The target is the uncharacterized protein MT1309 from Mycobacterium tuberculosis: AAIGLAVATAGTAGANTKDEAFIAQMESIGVTFSSPQVATQQAQLVCKKLASGETGTEIAEEVLSQTNLTTKQAAYFVVDATKAYCPQYASQLT

The starting design is a minibinder of 77 residues: NKLKKKIKKVVKKLKKKLKKKLKGKNPEINEFIIEIMSFMLEKKIEKAAKKKGGDLSDEEMDALMDEFVDEAEREFN

Modelled complex:
Amino acid sequence: AAIGLAVATAGTAGANTKDEAFIAQMESIGVTFSSPQVATQQAQLVCKKLASGETGTEIAEEVLSQTNLTTKQAAYFVVDATKAYCPQYASQLT
Amino acid sequence: NKLKKKIKKVVKKLKKKLKKKLKGKNPEINEFIIEIMSFMLEKKIEKAAKKKGGDLSDEEMDALMDEFVDEAEREFN
Repeated sequence: AAIGLAVATAGTAGANTKDEAFIAQMESIGVTFSSPQVATQQAQLVCKKLASGETGTEIAEEVLSQTNLTTKQAAYFVVDATKAYCPQYASQLT
Repeated sequence: NKLKKKIKKVVKKLKKKLKKKLKGKNPEINEFIIEIMSFMLEKKIEKAAKKKGGDLSDEEMDALMDEFVDEAEREFN
């Protein structure tokens, strides 16, 4: 028997409304991710760095050093990731 | 210590210029952008001064500051 596989990926099952909203916010300012999983992993890394004591400006500078984002894009990424995934740190960004 | 004073002075100048350019827009994100650029200017001056034996001239610092002012003009217009 021949098996033709059209496999829907499990990635849609792993995304939630919060992840979708964050990705849409980033796309509206020109930031795209290779996958929803990469987007959420990068956003959660922001939260991990804030919890470890890094400042928002330090995190944004690291993003700029590692990406082709503009300063505006990096600023929105850090703010929007924080508000979406660890809003308790939003006041320490500045 | 002389370098730290020069850096504080030029960073203050940068912040004044950026506040003028970003006035009347989203103030919360603009303040964060100003702080990011100030941090990056400070690091850039420190790196350049280290390569030159620990100092930079006022003209060199102003030139580095102007790069950030020009970037802000491009990003926000």

The site is mostly helical. Target Ala60, Leu64, Ala75, Tyr76, Val78 and Val79 form a largely nonpolar surface, with polar groups supplied by target Thr57, Glu58 and Glu61 in one stretch and Thr70, Thr71 and Lys72 in another. The binder lays its second helix across this surface, while its third helix meets target residues 70 to 72. All structures and changes in binding described here come from computation, not experiment. Each design mutates the binder that is best so far, called the parent.

## Design 1: positions 29, 30, 39 and 40

With Ile29Met + Asn30Asp + Phe39Tyr + Met40Ser, predicted binding is slightly stronger. Binder Met29 covers the same target residues as the isoleucine, Ala75, Tyr76 and Val79, and position 30 has no lasting contact in either form. Binder Tyr39 stays against target Thr57, Glu58 and Glu61, polar neighbours that may suit its added hydroxyl. Binder Ser40 gives up the methionine's packing against target Leu64 and only grazes that residue and Glu61. No single mutation can be credited, and all four pass into the new parent.

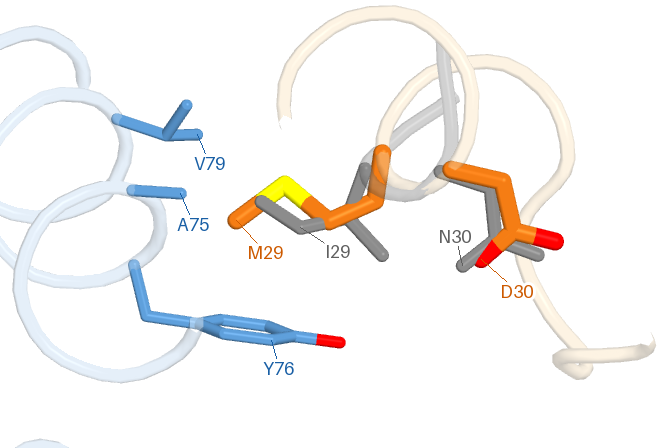
Ile29Met and Asn30Asp, with old side chains in gray, new ones in orange, and target Ala75, Tyr76 and Val79 in blue. Dashes in these pictures mark polar contacts in a single prediction; the description keeps to bonds found in a majority of the models.

## Design 2: positions 25, 33 and 62

Lys25Pro + Ile33Met + Asp62Glu leaves predicted binding about the same. The longer binder Met33 keeps the isoleucine's contact with target Lys72 and also reaches Thr71, while binder positions 25 and 62 remain outside the interface. Binder Phe32 loses target Val78 and binder Ile36 loses target Thr57, which may offset the added contact. The parent is kept.

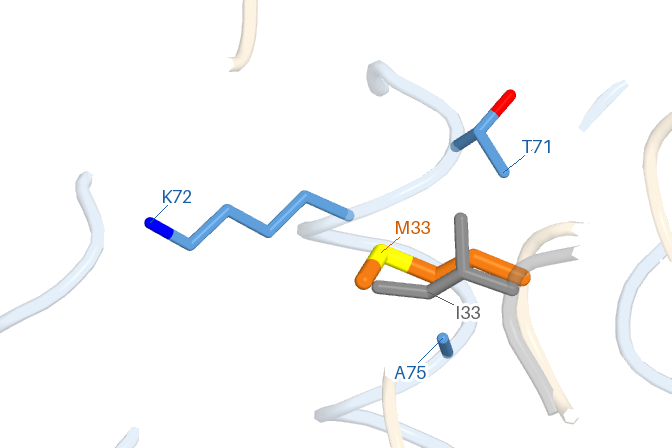
Ile33Met with target Thr71, Lys72 and Ala75.

## Design 3: position 37

The Met37Leu design is predicted to bind more weakly. Both side chains rest against target Thr71, but the surroundings shift. Binder Ile33 loses target Lys72, binder Tyr39 loses target Thr57, and binder Glu71 loses its hydrogen bond to the backbone of target Thr71, although binder Phe32 and Glu75 gain contacts. Leucine is branched and less flexible than methionine, so it may seat the helix a little differently. The parent keeps Met37.

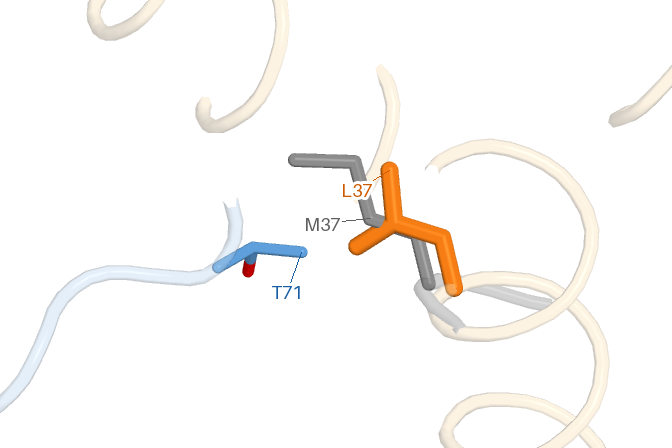
Met37Leu beside target Thr71.

## Design 4: positions 43, 64 and 68

Lys43Val + Leu64Ile + Phe68Ile is expected to hurt greatly. None of these binder residues holds a steady contact with the target in the parent, and the mutant cannot be placed reliably, so contacts do not explain the result. All three replacements branch at the beta carbon, a shape that helices tend to disfavor, and they may disturb the binder's own fold. The mutations are dropped.

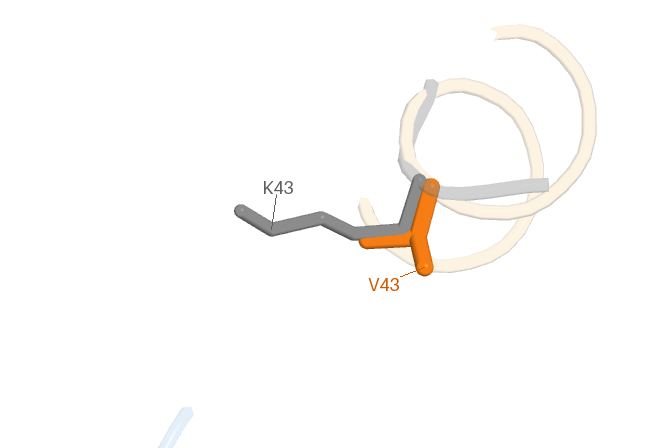
Lys43Val, with the old binder laid onto the new pose and no target residue near enough to draw.

## Design 5: positions 28, 29 and 36

For Glu28Asn + Met29Trp + Ile36His, the predicted effect is strongly negative. In the parent, binder Glu28 only brushes target Thr94, but binder Met29 lies on target Ala75, Tyr76 and Val79, and binder Ile36 fits among target Thr57, Ala60, Thr71 and Ala75. A bulky tryptophan or a polar histidine ring could fit poorly against these alanines, though there is no trustworthy model of the new complex to check. The parent stands.

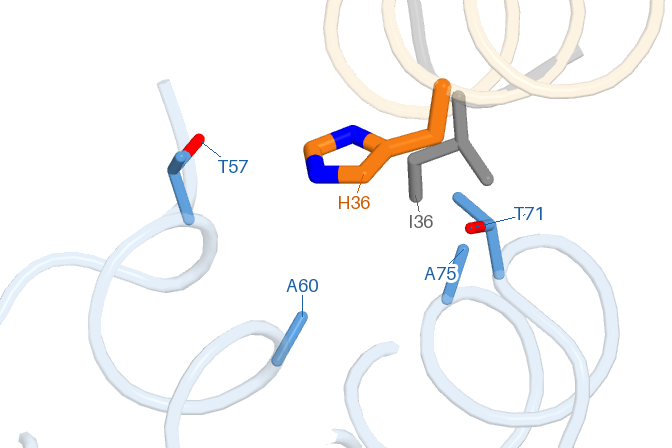
Ile36His with target Thr57, Ala60, Thr71 and Ala75, the old binder overlaid on the new pose.

## Design 6: positions 32, 36 and 40

Phe32Trp + Ile36Val + Ser40Leu makes predicted binding weaker. Binder Trp32 packs broadly and donates a hydrogen bond to the backbone of target Ala75, and binder Leu40 rests on target Glu61 and Leu64. However, the shorter binder Val36 retains only target Ala60, and binder Met29, Ile33 and Met37 each lose a contact. Gains by the two larger side chains may come at the expense of fit along the rest of the helix. None is retained.

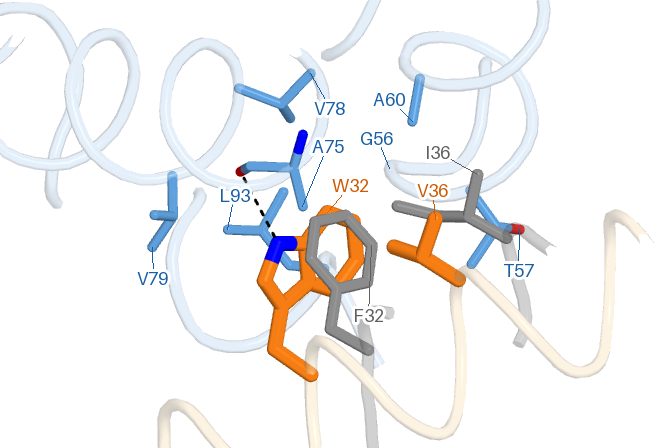
Phe32Trp and Ile36Val with target Gly56, Thr57, Ala60, Ala75, Val78, Val79 and Leu93.

## Design 7: positions 28, 32 and 33

With Glu28Gly + Phe32Leu + Ile33Thr, the binder is predicted to bind much more weakly. Its placement becomes uncertain. In the parent, the ring of binder Phe32 spans target Gly56, Ala75, Val78, Val79 and Thr94, and binder Ile33 leans on target Lys72. Leucine and threonine offer less nonpolar surface, and glycine tends to loosen a helix, so any of the three could contribute. The parent is unchanged.

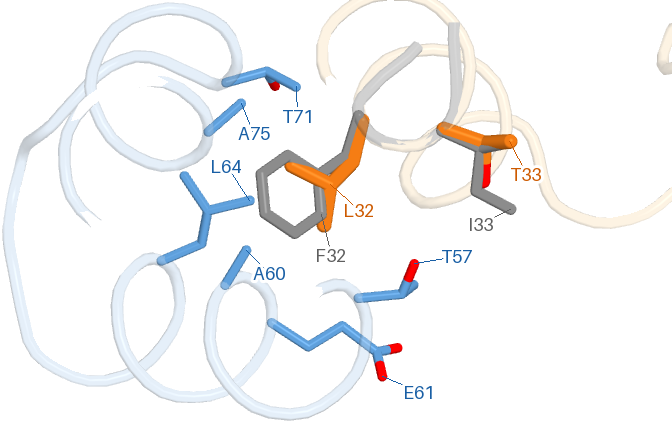
Phe32Leu and Ile33Thr with target Thr57, Ala60, Glu61, Leu64, Thr71 and Ala75, the old binder overlaid on the new pose.

## Design 8: positions 32, 36 and 71

Phe32Thr + Ile36Met + Glu71Tyr has a large negative predicted effect. No dependable pose emerges, so only the old contacts offer clues. The mutations remove the broad ring at binder position 32, reshape the side chain facing target Ala60 and Ala75, and replace a carboxylate that hydrogen-bonds to both the side chain and backbone of target Thr71. Packing and polar contacts may suffer together, and the design is set aside.

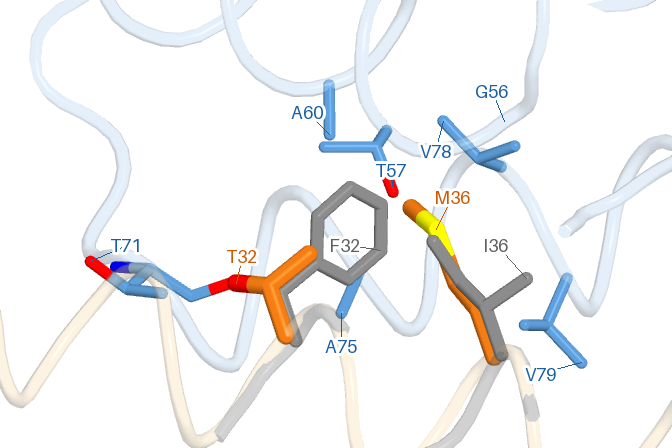
Ile36Met and Phe32Thr with target Gly56, Thr57, Ala60, Thr71, Ala75, Val78 and Val79, the old binder overlaid on the new pose.

## Design 9: positions 22, 29, 36 and 37

Leu22Ile + Met29Ile + Ile36Thr + Met37Phe is expected to hurt. Binder Ile29 now touches only target Tyr76, and the smaller, more polar binder Thr36 touches only target Thr71. Binder Phe37 meets target Thr71 just as methionine does, and loop position 22 stays off the interface. Thinner coverage of target Ala60, Ala75 and Val79 is a plausible cause. The parent remains as it is.

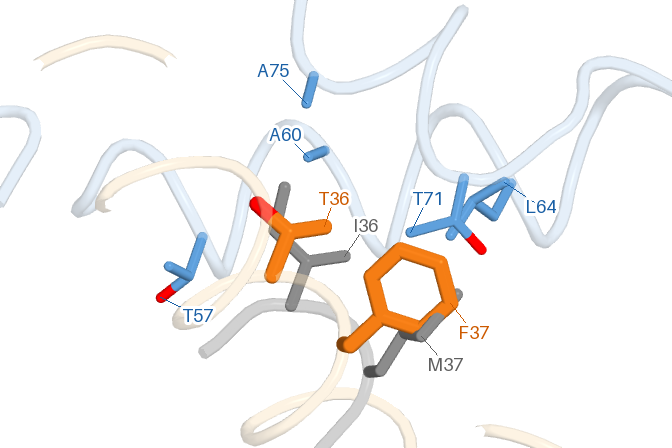
Ile36Thr and Met37Phe with target Thr57, Ala60, Leu64, Thr71 and Ala75.

## Design 10: position 33

Ile33Met on its own has an essentially neutral predicted effect. As in design 2, methionine adds target Thr71 to the existing contact with target Lys72. Binder Glu75 also gains packing against target Thr71, but binder Met29 loses target Ala75 and binder Phe32 loses target Val78. The mutation seems to redistribute contact without improving it, and it is not adopted here.

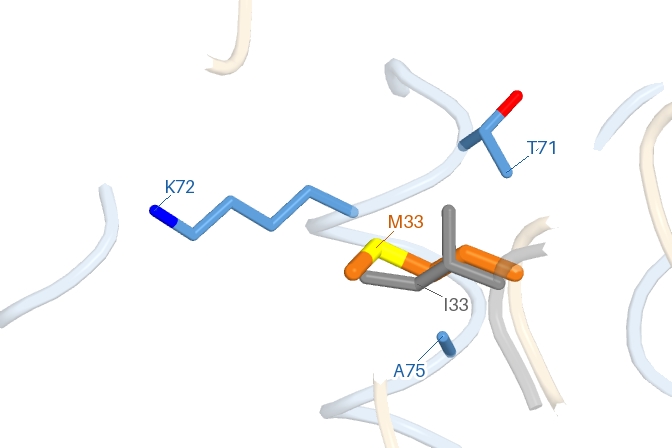
Ile33Met beside target Thr71, Lys72 and Ala75.

## Design 11: positions 33, 37 and 62

The Ile33Met + Met37Leu + Asp62Glu design is predicted to bind slightly more tightly. Binder Met33 and Leu37 both lie against target Thr71, and binder Glu62 makes no steady contact. New hydrogen bonds join binder Ser40 to target Glu61 and binder Glu75 to target Thr71, while binder Phe32, Ile36 and Glu71 each give up a contact.

Alone, Ile33Met is predicted to be neutral and Met37Leu to hurt, so their effects may depend on context. The two positions are one helical turn apart and could accommodate each other, although a role for Asp62Glu cannot be excluded. This design becomes the parent.

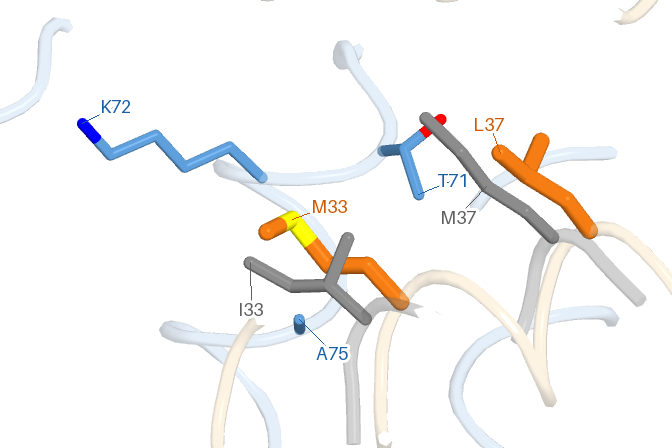
Ile33Met and Met37Leu with target Thr71, Lys72 and Ala75.

## Design 12: positions 30, 33 and 40

After Asp30Asn + Met33Ile + Ser40Met, which restores three starting residues, predicted binding is much weaker. Binder Met40 regains target Leu64 but forfeits the serine's hydrogen bond to target Glu61. Binder Ile33 trades target Thr71 for Ala75, and position 30 still has no partner. Binder Glu75 also loses hydrogen bonds to target Thr70 and the Lys72 backbone. These polar losses seem to outweigh the extra packing gained by binder Phe32. The reversions are discarded.

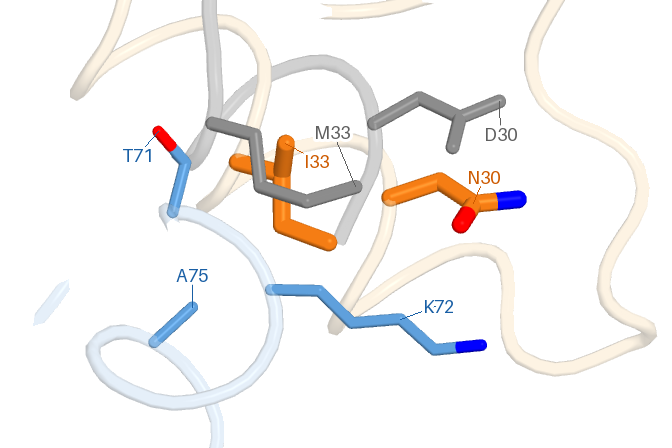
Met33Ile and Asp30Asn with target Thr71, Lys72 and Ala75.

## Design 13: positions 36, 40 and 54

Ile36Lys + Ser40Gln + Gly54Asp is expected to hurt severely. The complex cannot be modelled with confidence. In the parent, binder Ile36 sits against target Ala60, Leu64 and Ala75, where burying a lysine's charge would probably be costly. Glutamine may also be too long to reproduce the serine's bond to target Glu61, while binder Gly54 lies in a loop with no steady target contact. The parent is kept.

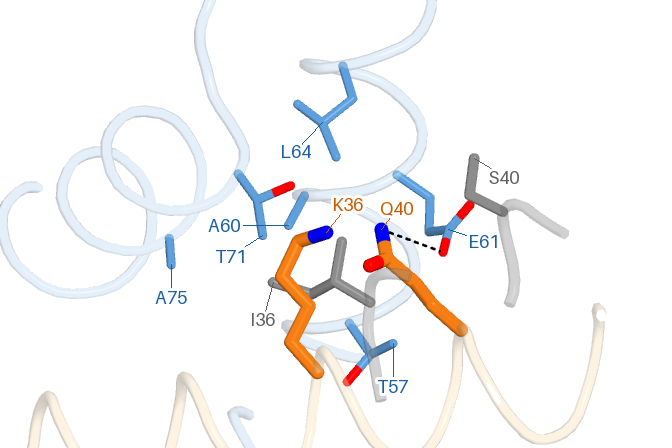
Ile36Lys and Ser40Gln with target Thr57, Ala60, Glu61, Leu64, Thr71 and Ala75, the old binder overlaid on the new pose.

## Design 14: position 35

For Glu35Tyr, the predicted effect is strongly negative. Binder Glu35 only skims target Thr57, whereas the tyrosine settles on target Thr94, and binder Phe32 and Ile36 gain packing too. Yet two hydrogen bonds disappear, from binder Ser40 to target Glu61 and from binder Glu75 to target Thr70. As in design 12, added packing appears to be poor compensation for these bonds. The parent keeps Glu35.

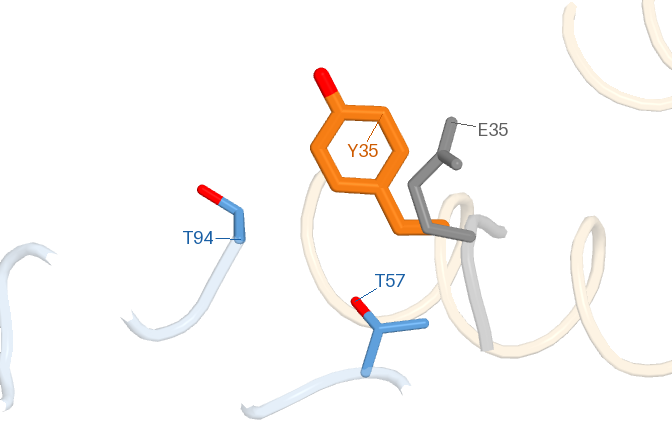
Glu35Tyr with target Thr57 and Thr94.

## Design 15: position 22

With Leu22Ile, predicted binding is stronger. This binder loop residue has no lasting target contact before or after, and the only interface gain is binder Phe32 touching target Thr57. The contacts hardly explain the result, though the loop may influence how the second helix sits. The same mutation appears in design 9, a reminder that a useful change can be hidden within an unfavorable group. Ile22 is carried forward.

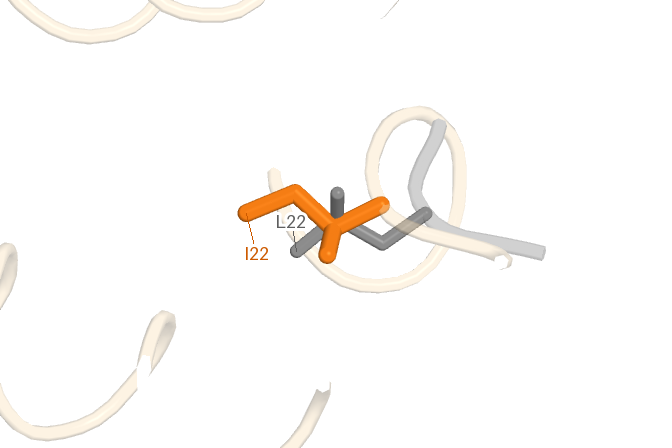
Leu22Ile, with no target residue near enough to draw.

## Design 16: positions 25, 43 and 67

The Lys25Pro + Lys43Val + Glu67Gln design is predicted to bind far more weakly. No reliable pose is found. In the parent, binder Lys43 lightly touches target Glu61 and the other two residues have no steady contact, so the interface offers little explanation. Lys43Val is shared with design 4, which makes a helix-straining valine a suspect, but it is never tested alone. The mutations are not kept.

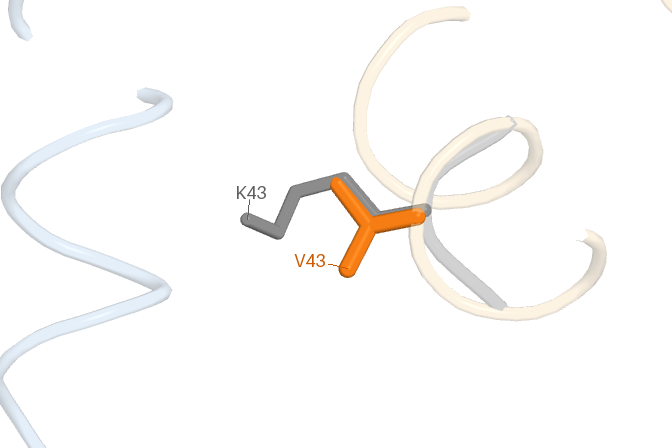
Lys43Val, with the old binder overlaid on the new pose and no target residue close enough to show.

## What the target wants

Design 15 is the best overall and is predicted to bind far more tightly than the start: NKLKKKIKKVVKKLKKKLKKKIKGKNPEMDEFMIEILSYSLEKKIEKAAKKKGGDLSDEEMEALMDEFVDEAEREFN

It carries Leu22Ile + Ile29Met + Asn30Asp + Ile33Met + Met37Leu + Phe39Tyr + Met40Ser + Asp62Glu, and its interface is modelled with confidence.

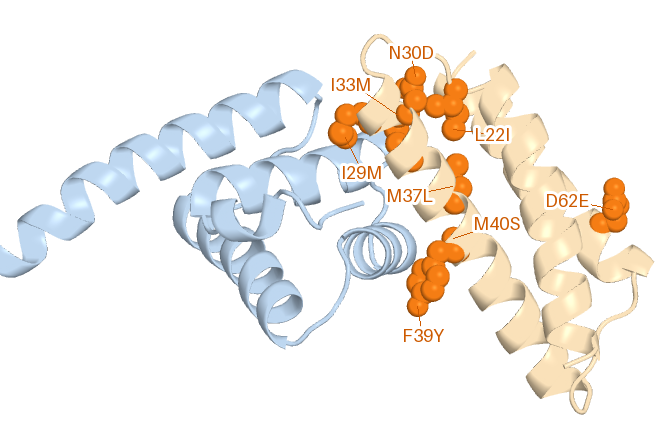
The final complex, with the target pale blue, the binder pale orange, and side chains that differ from the start as orange spheres.

The predictions favor a nonpolar face on the binder's second helix, centred on Phe32 against target Gly56, Ala75 and Val79, and binder Ile36 against target Ala60 and Ala75. Every design that replaces either is predicted to bind more weakly, although each also carries other mutations. Binder Met29 extends this face to target Tyr76, and binder Met33 and Leu37 cover target Thr71 as a pair.

Around that face, the predictions favor binder Tyr39 and a small, hydrogen-bonding Ser40 beside target Glu61, with binder Glu75 bonding to target residues 70 to 72. Away from the interface, they prefer isoleucine to leucine at binder position 22. They disfavor tyrosine at 35 and, less certainly, resizing the side chain at 32, smaller or polar residues at 36, larger ones at 40, and valine at 43. They also argue against gaining extra packing at the cost of the hydrogen bonds to target Glu61 and Thr70.